The target is an NADPH-dependent FMN reductase-like domain-containing protein from Erysipelotrichales.

Target sequence: MKILIIIGSPKKHSFNYLFSQYAYQYLKKYCEVSYLDYHDLPYISSDNQYDFIETVERIKKEIEQADGLWIFASEYNLSYCAQLKNLLDWLSVPIQDHDFDQGTFIKGKKVTITSVAGTTGGRFVLTKLYELLNFIGMDLMKDDSTGVALLKEDFKEDIPHFTVEDFNHLYRQCDSFICYIKGSL

Starting nanobody, numbered sequentially along its chain: ELQLVESGGGLVQAGGSLTVSCAASGFTISDYSMGWSRQAPGKERELVAGIDSFGIAAYADTVKGRFTISRDNAKNTLYLQMNSLKPEDTAMYYCARSDEELRFLLDAYDYWGQGTQVTVSG

Structure prediction before any mutation:
Amino acid sequence: MKILIIIGSPKKHSFNYLFSQYAYQYLKKYCEVSYLDYHDLPYISSDNQYDFIETVERIKKEIEQADGLWIFASEYNLSYCAQLKNLLDWLSVPIQDHDFDQGTFIKGKKVTITSVAGTTGGRFVLTKLYELLNFIGMDLMKDDSTGVALLKEDFKEDIPHFTVEDFNHLYRQCDSFICYIKGSL
Amino acid sequence: ELQLVESGGGLVQAGGSLTVSCAASGFTISDYSMGWSRQAPGKERELVAGIDSFGIAAYADTVKGRFTISRDNAKNTLYLQMNSLKPEDTAMYYCARSDEELRFLLDAYDYWGQGTQVTVSG
Repeated sequence: MKILIIIGSPKKHSFNYLFSQYAYQYLKKYCEVSYLDYHDLPYISSDNQYDFIETVERIKKEIEQADGLWIFASEYNLSYCAQLKNLLDWLSVPIQDHDFDQGTFIKGKKVTITSVAGTTGGRFVLTKLYELLNFIGMDLMKDDSTGVALLKEDFKEDIPHFTVEDFNHLYRQCDSFICYIKGSL
Repeated sequence: ELQLVESGGGLVQAGGSLTVSCAASGFTISDYSMGWSRQAPGKERELVAGIDSFGIAAYADTVKGRFTISRDNAKNTLYLQMNSLKPEDTAMYYCARSDEELRFLLDAYDYWGQGTQVTVSG
């Protein structure tokens, strides 16, 4: 079993990256876990979406080899960041040009989502991801999604003040996602 | 030889403050996930606060904003500053260490001290 963590934040060493490390340490006891590096992914357009791009092919291979994806997303303007949207747009390109009925590369891939955010607790970004991931045909395990609400002071100090319940919820999400993946294998 | 020795417990009136400490020997506390748990009579043990090797702290909702976990690496000592104490904070308080560096789970702690009693009256 392989789980691939995707950090949906442009900030290096974001709170979502930090929080994901606790999931990583928990999960590595049960399965293979790695992070997707997509910082070098070009901006998608209709001009290049079917071009051979070495970065795109590497990313597709890493995702294909994963049994499940775990997205940790920052909340930017009540939504996901531009970098994460660009990644998902690359992964949702139809297999055949202009044949949306034949499906996409990402169709049926198991995914779960988490957000560390401000006072909203990521409620809006998680809702937006739910809509997008379902639309592009991913197999989303929604019900145990962890949302963490941080204070303005946490961002000002660049030090998160998590709760024990935030971690308990994250670890329950780890267990649930392992079971979710195994239920299809 | 690994040892965790708690001290600083006692009787305090509601609304008061108290600091408990845990002197560690046989290991460096900054290399591990450290924590404080508590157990009141007839209740299950609960994790109150933890601090990991990154220095990131986490608190139970029942104590967040009132309690502060910290460590003094020079003294190899873990602290729990307890403010605005309530009668429901009455418990035996235990210092704990995990073999894991980044873990905040009650059942992930491998070594425990003997505990120090905190009693909040009034």

All structures and binding effects here are model predictions, and experiments might show otherwise.

## Step 1: position 104

Proline in place of Phe104, in the binder's CDR3, is predicted to be deleterious. Neither design can be placed reliably on the target, so contacts offer no explanation. The starting design remains the incumbent.

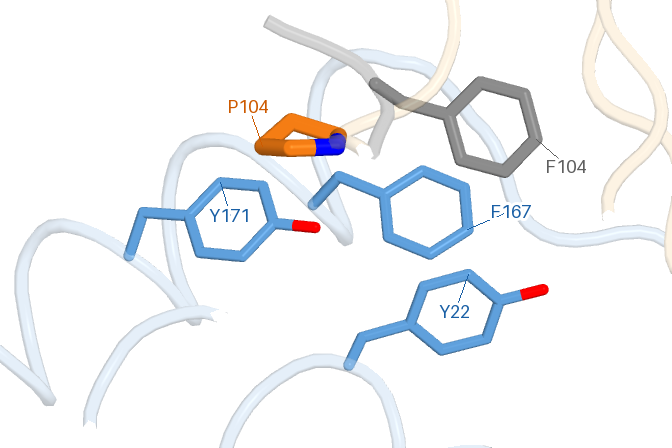
Proline in place of Phe104 near target Tyr22, Phe167 and Tyr171, with the old side chain gray, the new one orange and target residues blue. Throughout, dashed lines are the polar contacts of just the one model drawn; a bond that most other predictions lack is treated as absent in the text.

## Step 2: positions 54 and 102

Serine in place of Phe54 (CDR2), with tyrosine in place of Leu102 (CDR3), is predicted to be beneficial, and both are kept. A defined interface appears: Ser54 grazes target Tyr22, while Tyr102 rests against the target's helical Tyr22 and Gln25 and makes a backbone hydrogen bond to its Tyr171. Neither replacement can be credited alone.

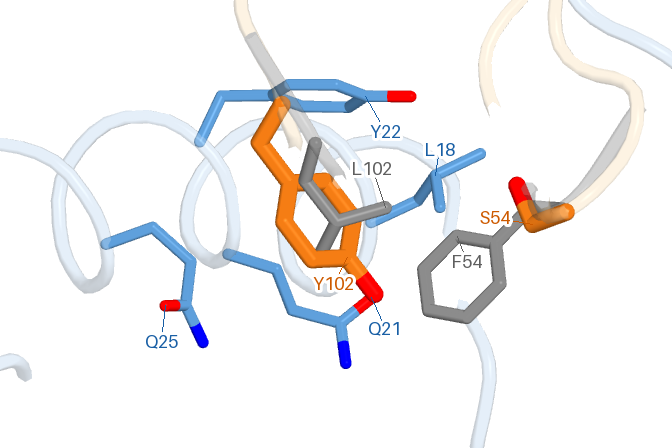
Serine in place of Phe54 and tyrosine in place of Leu102, beside target Leu18, Gln21, Tyr22 and Gln25.

## Step 3: position 57

Threonine in place of Ala57 in CDR2 is predicted to be beneficial and joins the incumbent. Both residues only skim the target loop around His161, so the gain may be indirect. Binder Tyr102 trades target Tyr22 for Tyr26 and Lys29, while binder Arg103 leaves Tyr26 and takes over the backbone hydrogen bond to Tyr171.

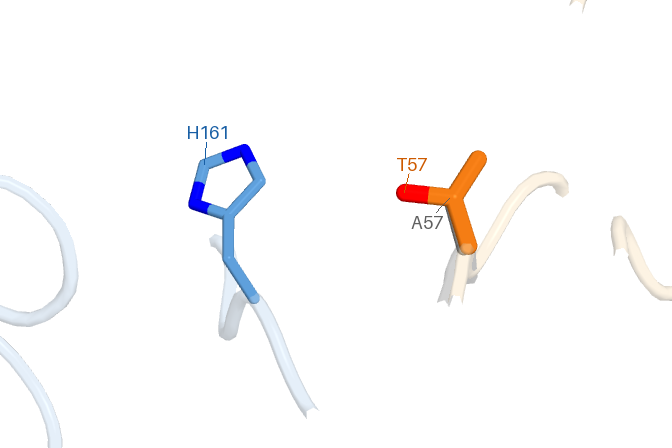
Threonine in place of Ala57, beside target His161.

## Step 4: position 59

With tryptophan in place of Tyr59 in CDR2, the effect is predicted to be deleterious. The larger ring meets target His161, and backbone pairing extends from target Val164 to include Phe162. Losses elsewhere may outweigh this: binder Ala58 leaves target Thr163, and binder Arg103 loses its bond to Tyr171.

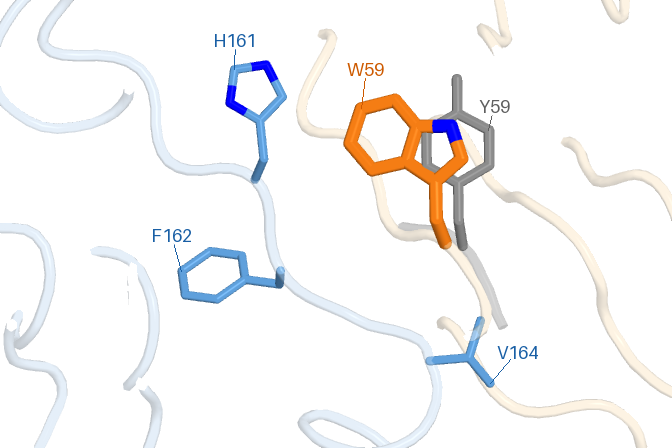
Tryptophan in place of Tyr59, with target His161, Phe162 and Val164.

## Step 5: position 103

Isoleucine in place of Arg103 in CDR3 is predicted to be beneficial and is carried forward. Arginine lies against target Tyr22, whereas isoleucine sits on target Tyr171, whose ring plausibly suits a compact hydrophobic neighbor. The backbone hydrogen bond to Tyr171 passes to binder Phe104. Binder Tyr102 returns from Tyr26 and Lys29 to Tyr22, and framework Ala60 gains target Val164 as binder Ala58 loses Thr163.

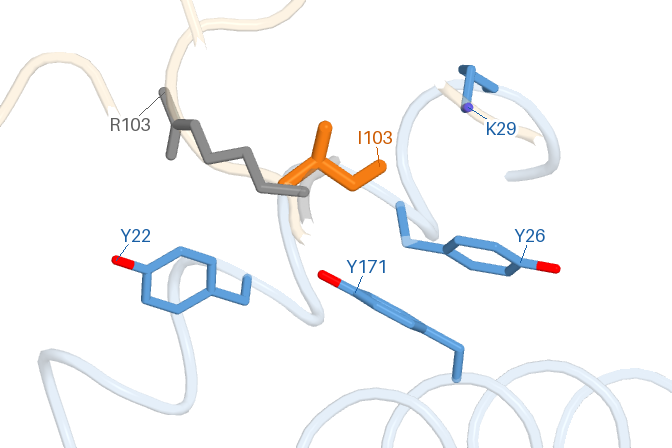
Isoleucine in place of Arg103, among target Tyr22, Tyr26, Lys29 and Tyr171.

## Step 6: positions 103 and 105

Combining leucine in place of Ile103 with tyrosine in place of Leu105 is predicted to be strongly deleterious. Position 105 still touches target Tyr26 and Tyr171, and position 103 adds Tyr26 to its Tyr171 contact. Crowding is possible, but the contacts do not explain so large a loss.

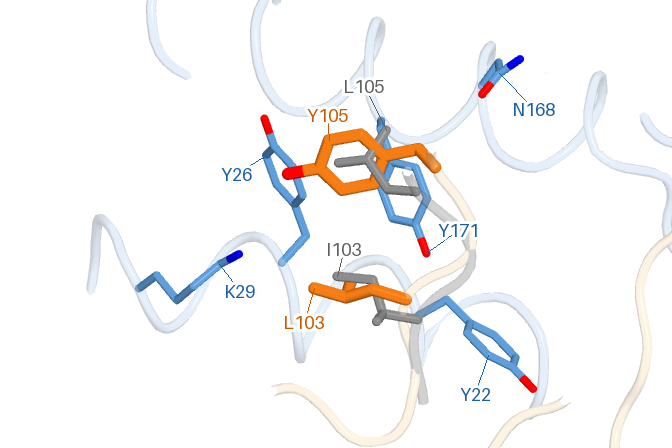
Leucine in place of Ile103 and tyrosine in place of Leu105, near target Tyr26 and Tyr171.

## Step 7: position 104

Tryptophan in place of Phe104 is predicted to be strongly deleterious. Phenylalanine nestles against target Tyr22 and Phe167 and has the backbone bond to Tyr171, while the variant has no dependable binding arrangement. This aromatic site may lack room for a double ring.

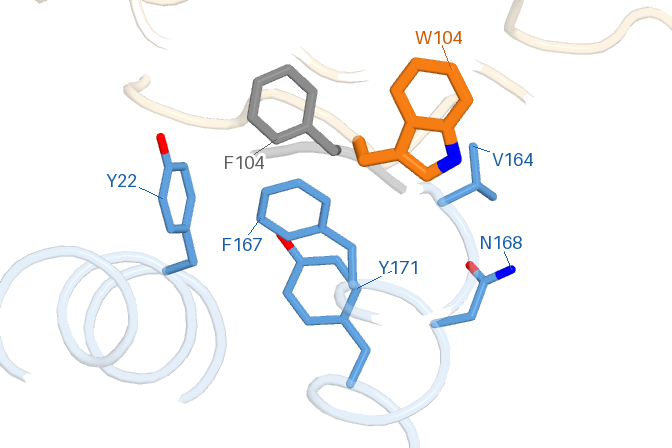
Tryptophan in place of Phe104, among target Tyr22, Phe167 and Tyr171.

## Step 8: positions 56 and 103

Together, leucine in place of Ile56 and valine in place of Ile103 are predicted to be beneficial, giving a new incumbent. In CDR2, position 56 keeps target Pro160 and exchanges Leu18 for Tyr22 and Phe162. The smaller valine still reaches target Tyr171. Leucine's shape may fit the aromatic rings better, though the two effects are not separated.

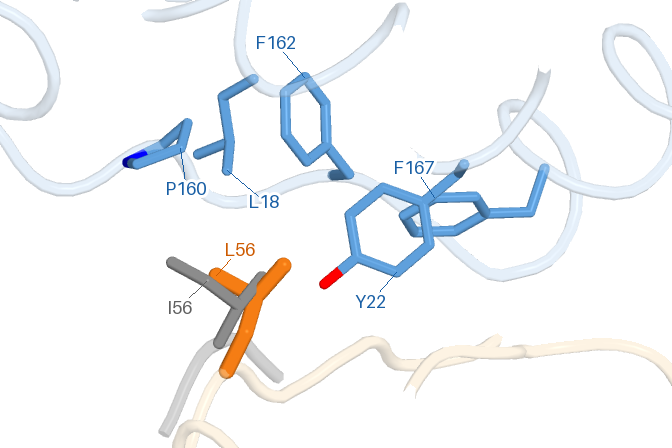
Leucine in place of Ile56, with target Leu18, Tyr22, Pro160 and Phe162.

## Step 9: positions 59 and 102

Arginine in place of Tyr59, plus methionine in place of Tyr102, is predicted to be neutral, so the incumbent stands. Arginine preserves the main-chain bond with target Val164, which needs no side-chain atoms. Flexible methionine covers target Tyr22 and Gln25 as tyrosine does, and adds Gln21.

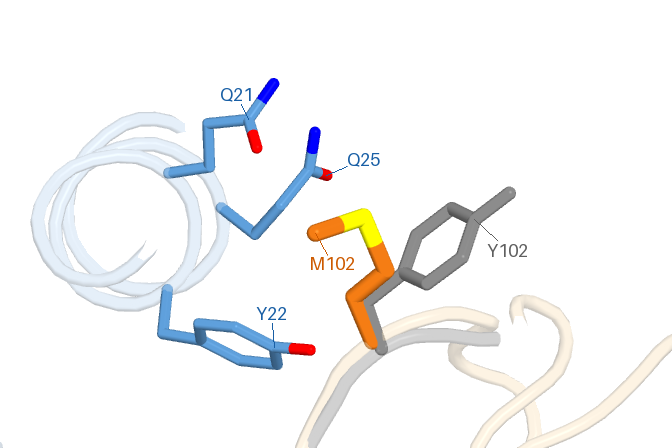
Methionine in place of Tyr102, beside target Gln21, Tyr22 and Gln25.

## Step 10: positions 103 and 105

Isoleucine in place of Val103 comes with proline in place of Leu105, and the pair is predicted to be strongly deleterious. Proline retains target Tyr171, but position 103 now only brushes it, and binder Glu100 no longer packs against target Lys29. Since isoleucine is tolerated in step 5, distortion of CDR3 by proline's rigid backbone seems the likelier cause.

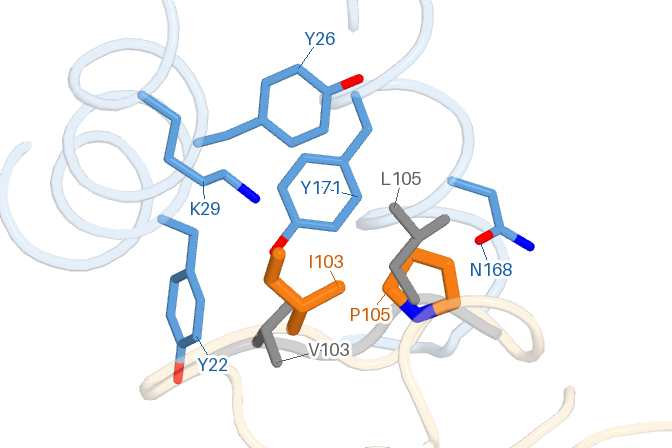
Isoleucine in place of Val103 and proline in place of Leu105, near target Tyr26, Lys29 and Tyr171.

## Step 11: position 102

Restoring leucine in place of Tyr102 is predicted to be neutral, and tyrosine stays. Both lie against target Tyr22 and Gln25, so an aromatic ring appears unnecessary. This hints that Ser54 matters in step 2, although the surrounding sequence now differs.

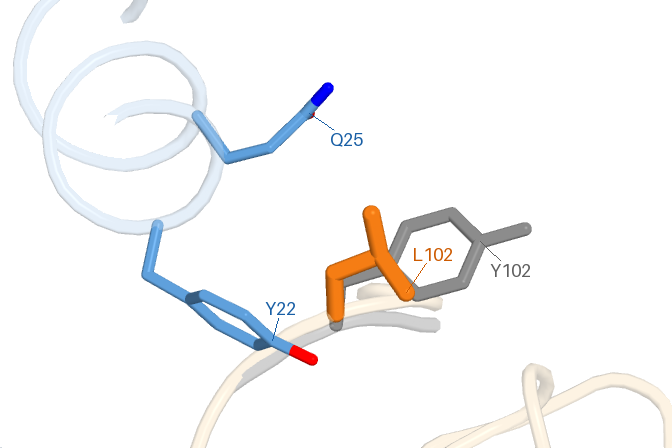
Leucine in place of Tyr102, beside target Tyr22 and Gln25.

## Step 12: positions 58 and 103

Tyrosine in place of Ala58, alongside glutamine in place of Val103, is predicted to be strongly deleterious. In the incumbent, these small nonpolar residues meet target Phe167 and Tyr171 respectively, but the variant's placement is uncertain. Bulk at 58, polarity at 103 or both could be responsible.

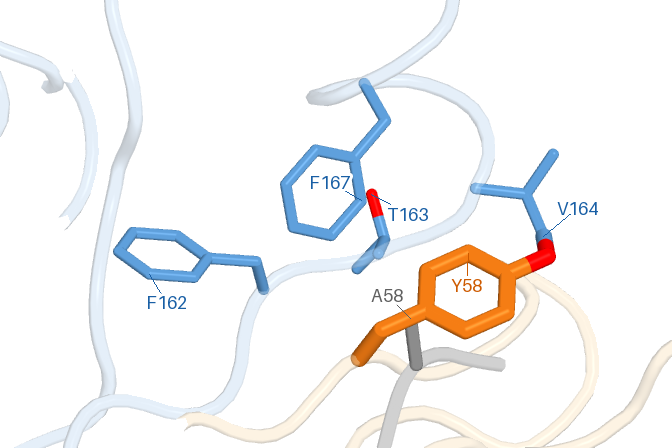
Tyrosine in place of Ala58, with target Phe162, Thr163, Val164 and Phe167.

## Step 13: positions 58 and 100

When tyrosine in place of Ala58 accompanies phenylalanine in place of Glu100, the result is predicted to be strongly deleterious. No reliable complex emerges, and phenylalanine cannot reproduce glutamate's salt bridge with target Lys29. Tyr58 is suspect because it recurs from step 12, but it is not tested alone.

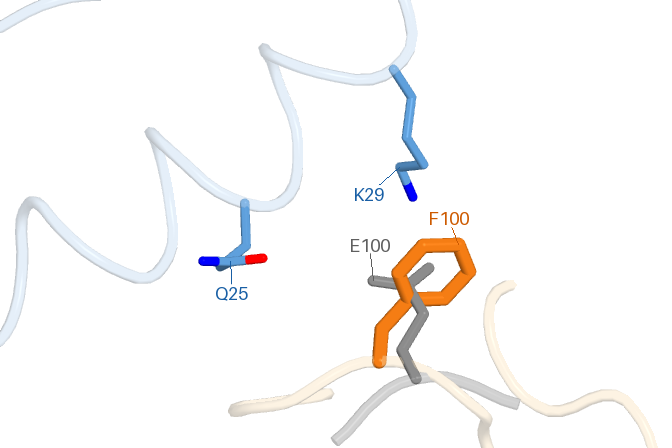
Phenylalanine in place of Glu100, laid onto the earlier design's pose, near target Gln25 and Lys29.

## Step 14: positions 102 and 104

Threonine in place of Tyr102 and tyrosine in place of Phe104 are jointly predicted to be strongly deleterious. Both original residues touch target Tyr22, and the variant has no trustworthy docking. An added hydroxyl may fit poorly beside target Phe167, or threonine may be too short to cover the helix.

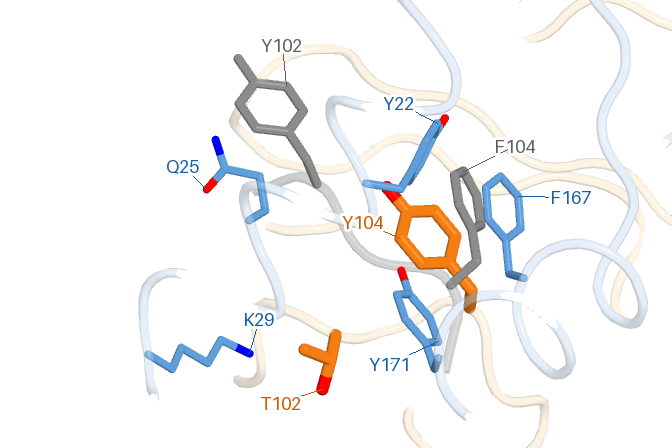
Threonine in place of Tyr102 and tyrosine in place of Phe104, near target Tyr22, Gln25, Phe167 and Tyr171.

## Step 15: position 59

Methionine in place of Tyr59 is predicted to be neutral and is not adopted. The backbone bond with target Val164 persists, again suggesting that this position works chiefly through its main chain, though tryptophan shows a limit to its tolerance.

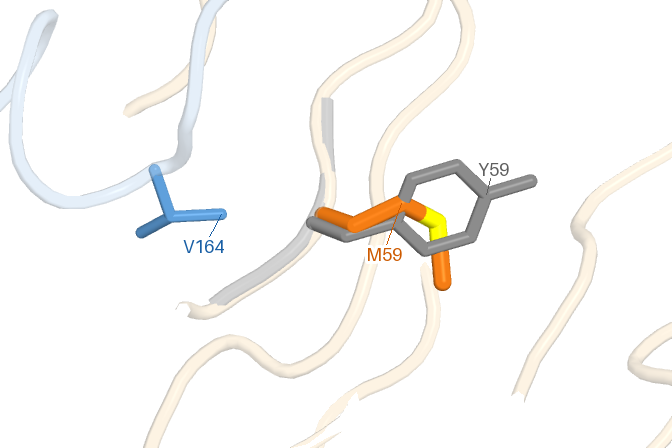
Methionine in place of Tyr59, beside target Val164.

## Step 16: positions 102 and 103

Pairing histidine in place of Tyr102 with leucine in place of Val103 is predicted to be deleterious. Histidine keeps target Tyr22 and Gln25, while leucine keeps target Tyr171 and adds Tyr26, so contacts give no clear cause. As in step 6, leucine may fit less well than a β-branched residue.

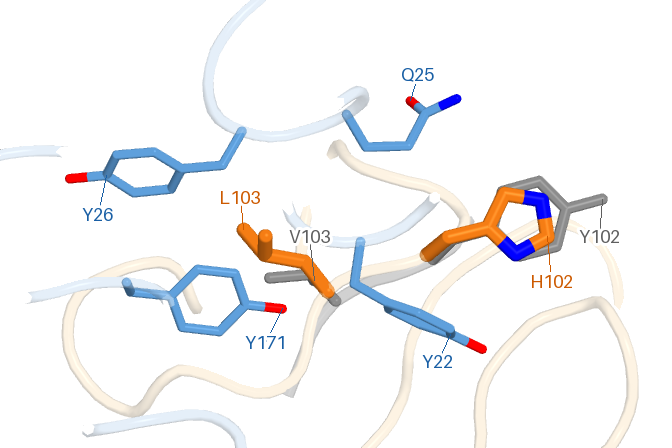
Histidine in place of Tyr102 and leucine in place of Val103, with target Tyr22, Gln25, Tyr26 and Tyr171.

## Step 17: position 52

In CDR2, methionine in place of Asp52 is predicted to be strongly deleterious. Aspartate hydrogen-bonds to target Tyr22, and with methionine the binder has no well-defined position. The longer, nonpolar side chain probably removes a polar anchor.

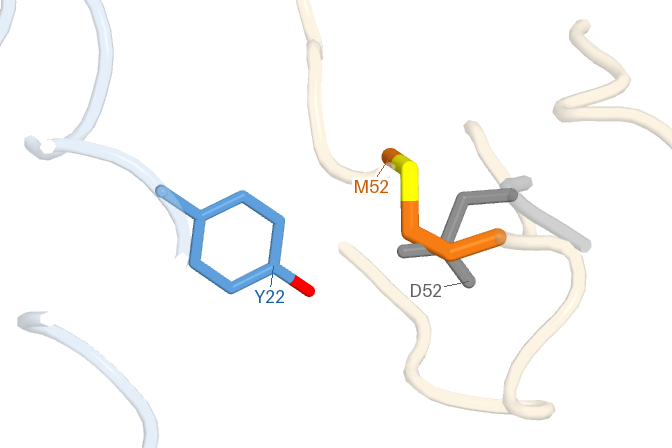
Methionine in place of Asp52, beside target Tyr22.

## The resulting design

The step 8 incumbent ranks best and is predicted to bind far better than the start, with a confidently modelled interface. It carries Ser54, Leu56, Thr57, Tyr102 and Val103.

Final sequence: ELQLVESGGGLVQAGGSLTVSCAASGFTISDYSMGWSRQAPGKERELVAGIDSSGLTAYADTVKGRFTISRDNAKNTLYLQMNSLKPEDTAMYYCARSDEEYVFLLDAYDYWGQGTQVTVSG

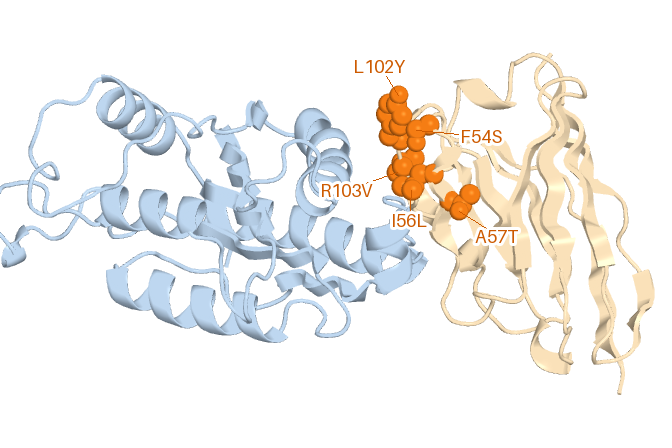
The final complex, with the target pale blue, the binder pale orange and side chains that differ from the start as orange spheres.

## What this target wants

The predictions favor closely fitted hydrophobic side chains against the target's aromatic rings: binder Phe104 on Tyr22 and Phe167, Leu56 on Tyr22 and Phe162, Ala58 on Phe167, and Val103 and Leu105 on Tyr171. They also favor keeping binder Asp52 hydrogen-bonded to target Tyr22 and, less certainly, acidic Glu100 opposite target Lys29. Framework contacts with target Thr163 through Glu165 remain untested.

Binder position 59 pairs its backbone with target Val164 and accepts tyrosine, methionine or apparently arginine. Position 102 suits a sizeable, largely nonpolar residue such as tyrosine, leucine or methionine.

The predictions argue against tryptophan at 59 or 104 and methionine at 52. Proline at 104 or 105, tyrosine at 58, 104 or 105, and leucine or glutamine at 103 are also disfavored, though that evidence comes from paired replacements or uncertain structures.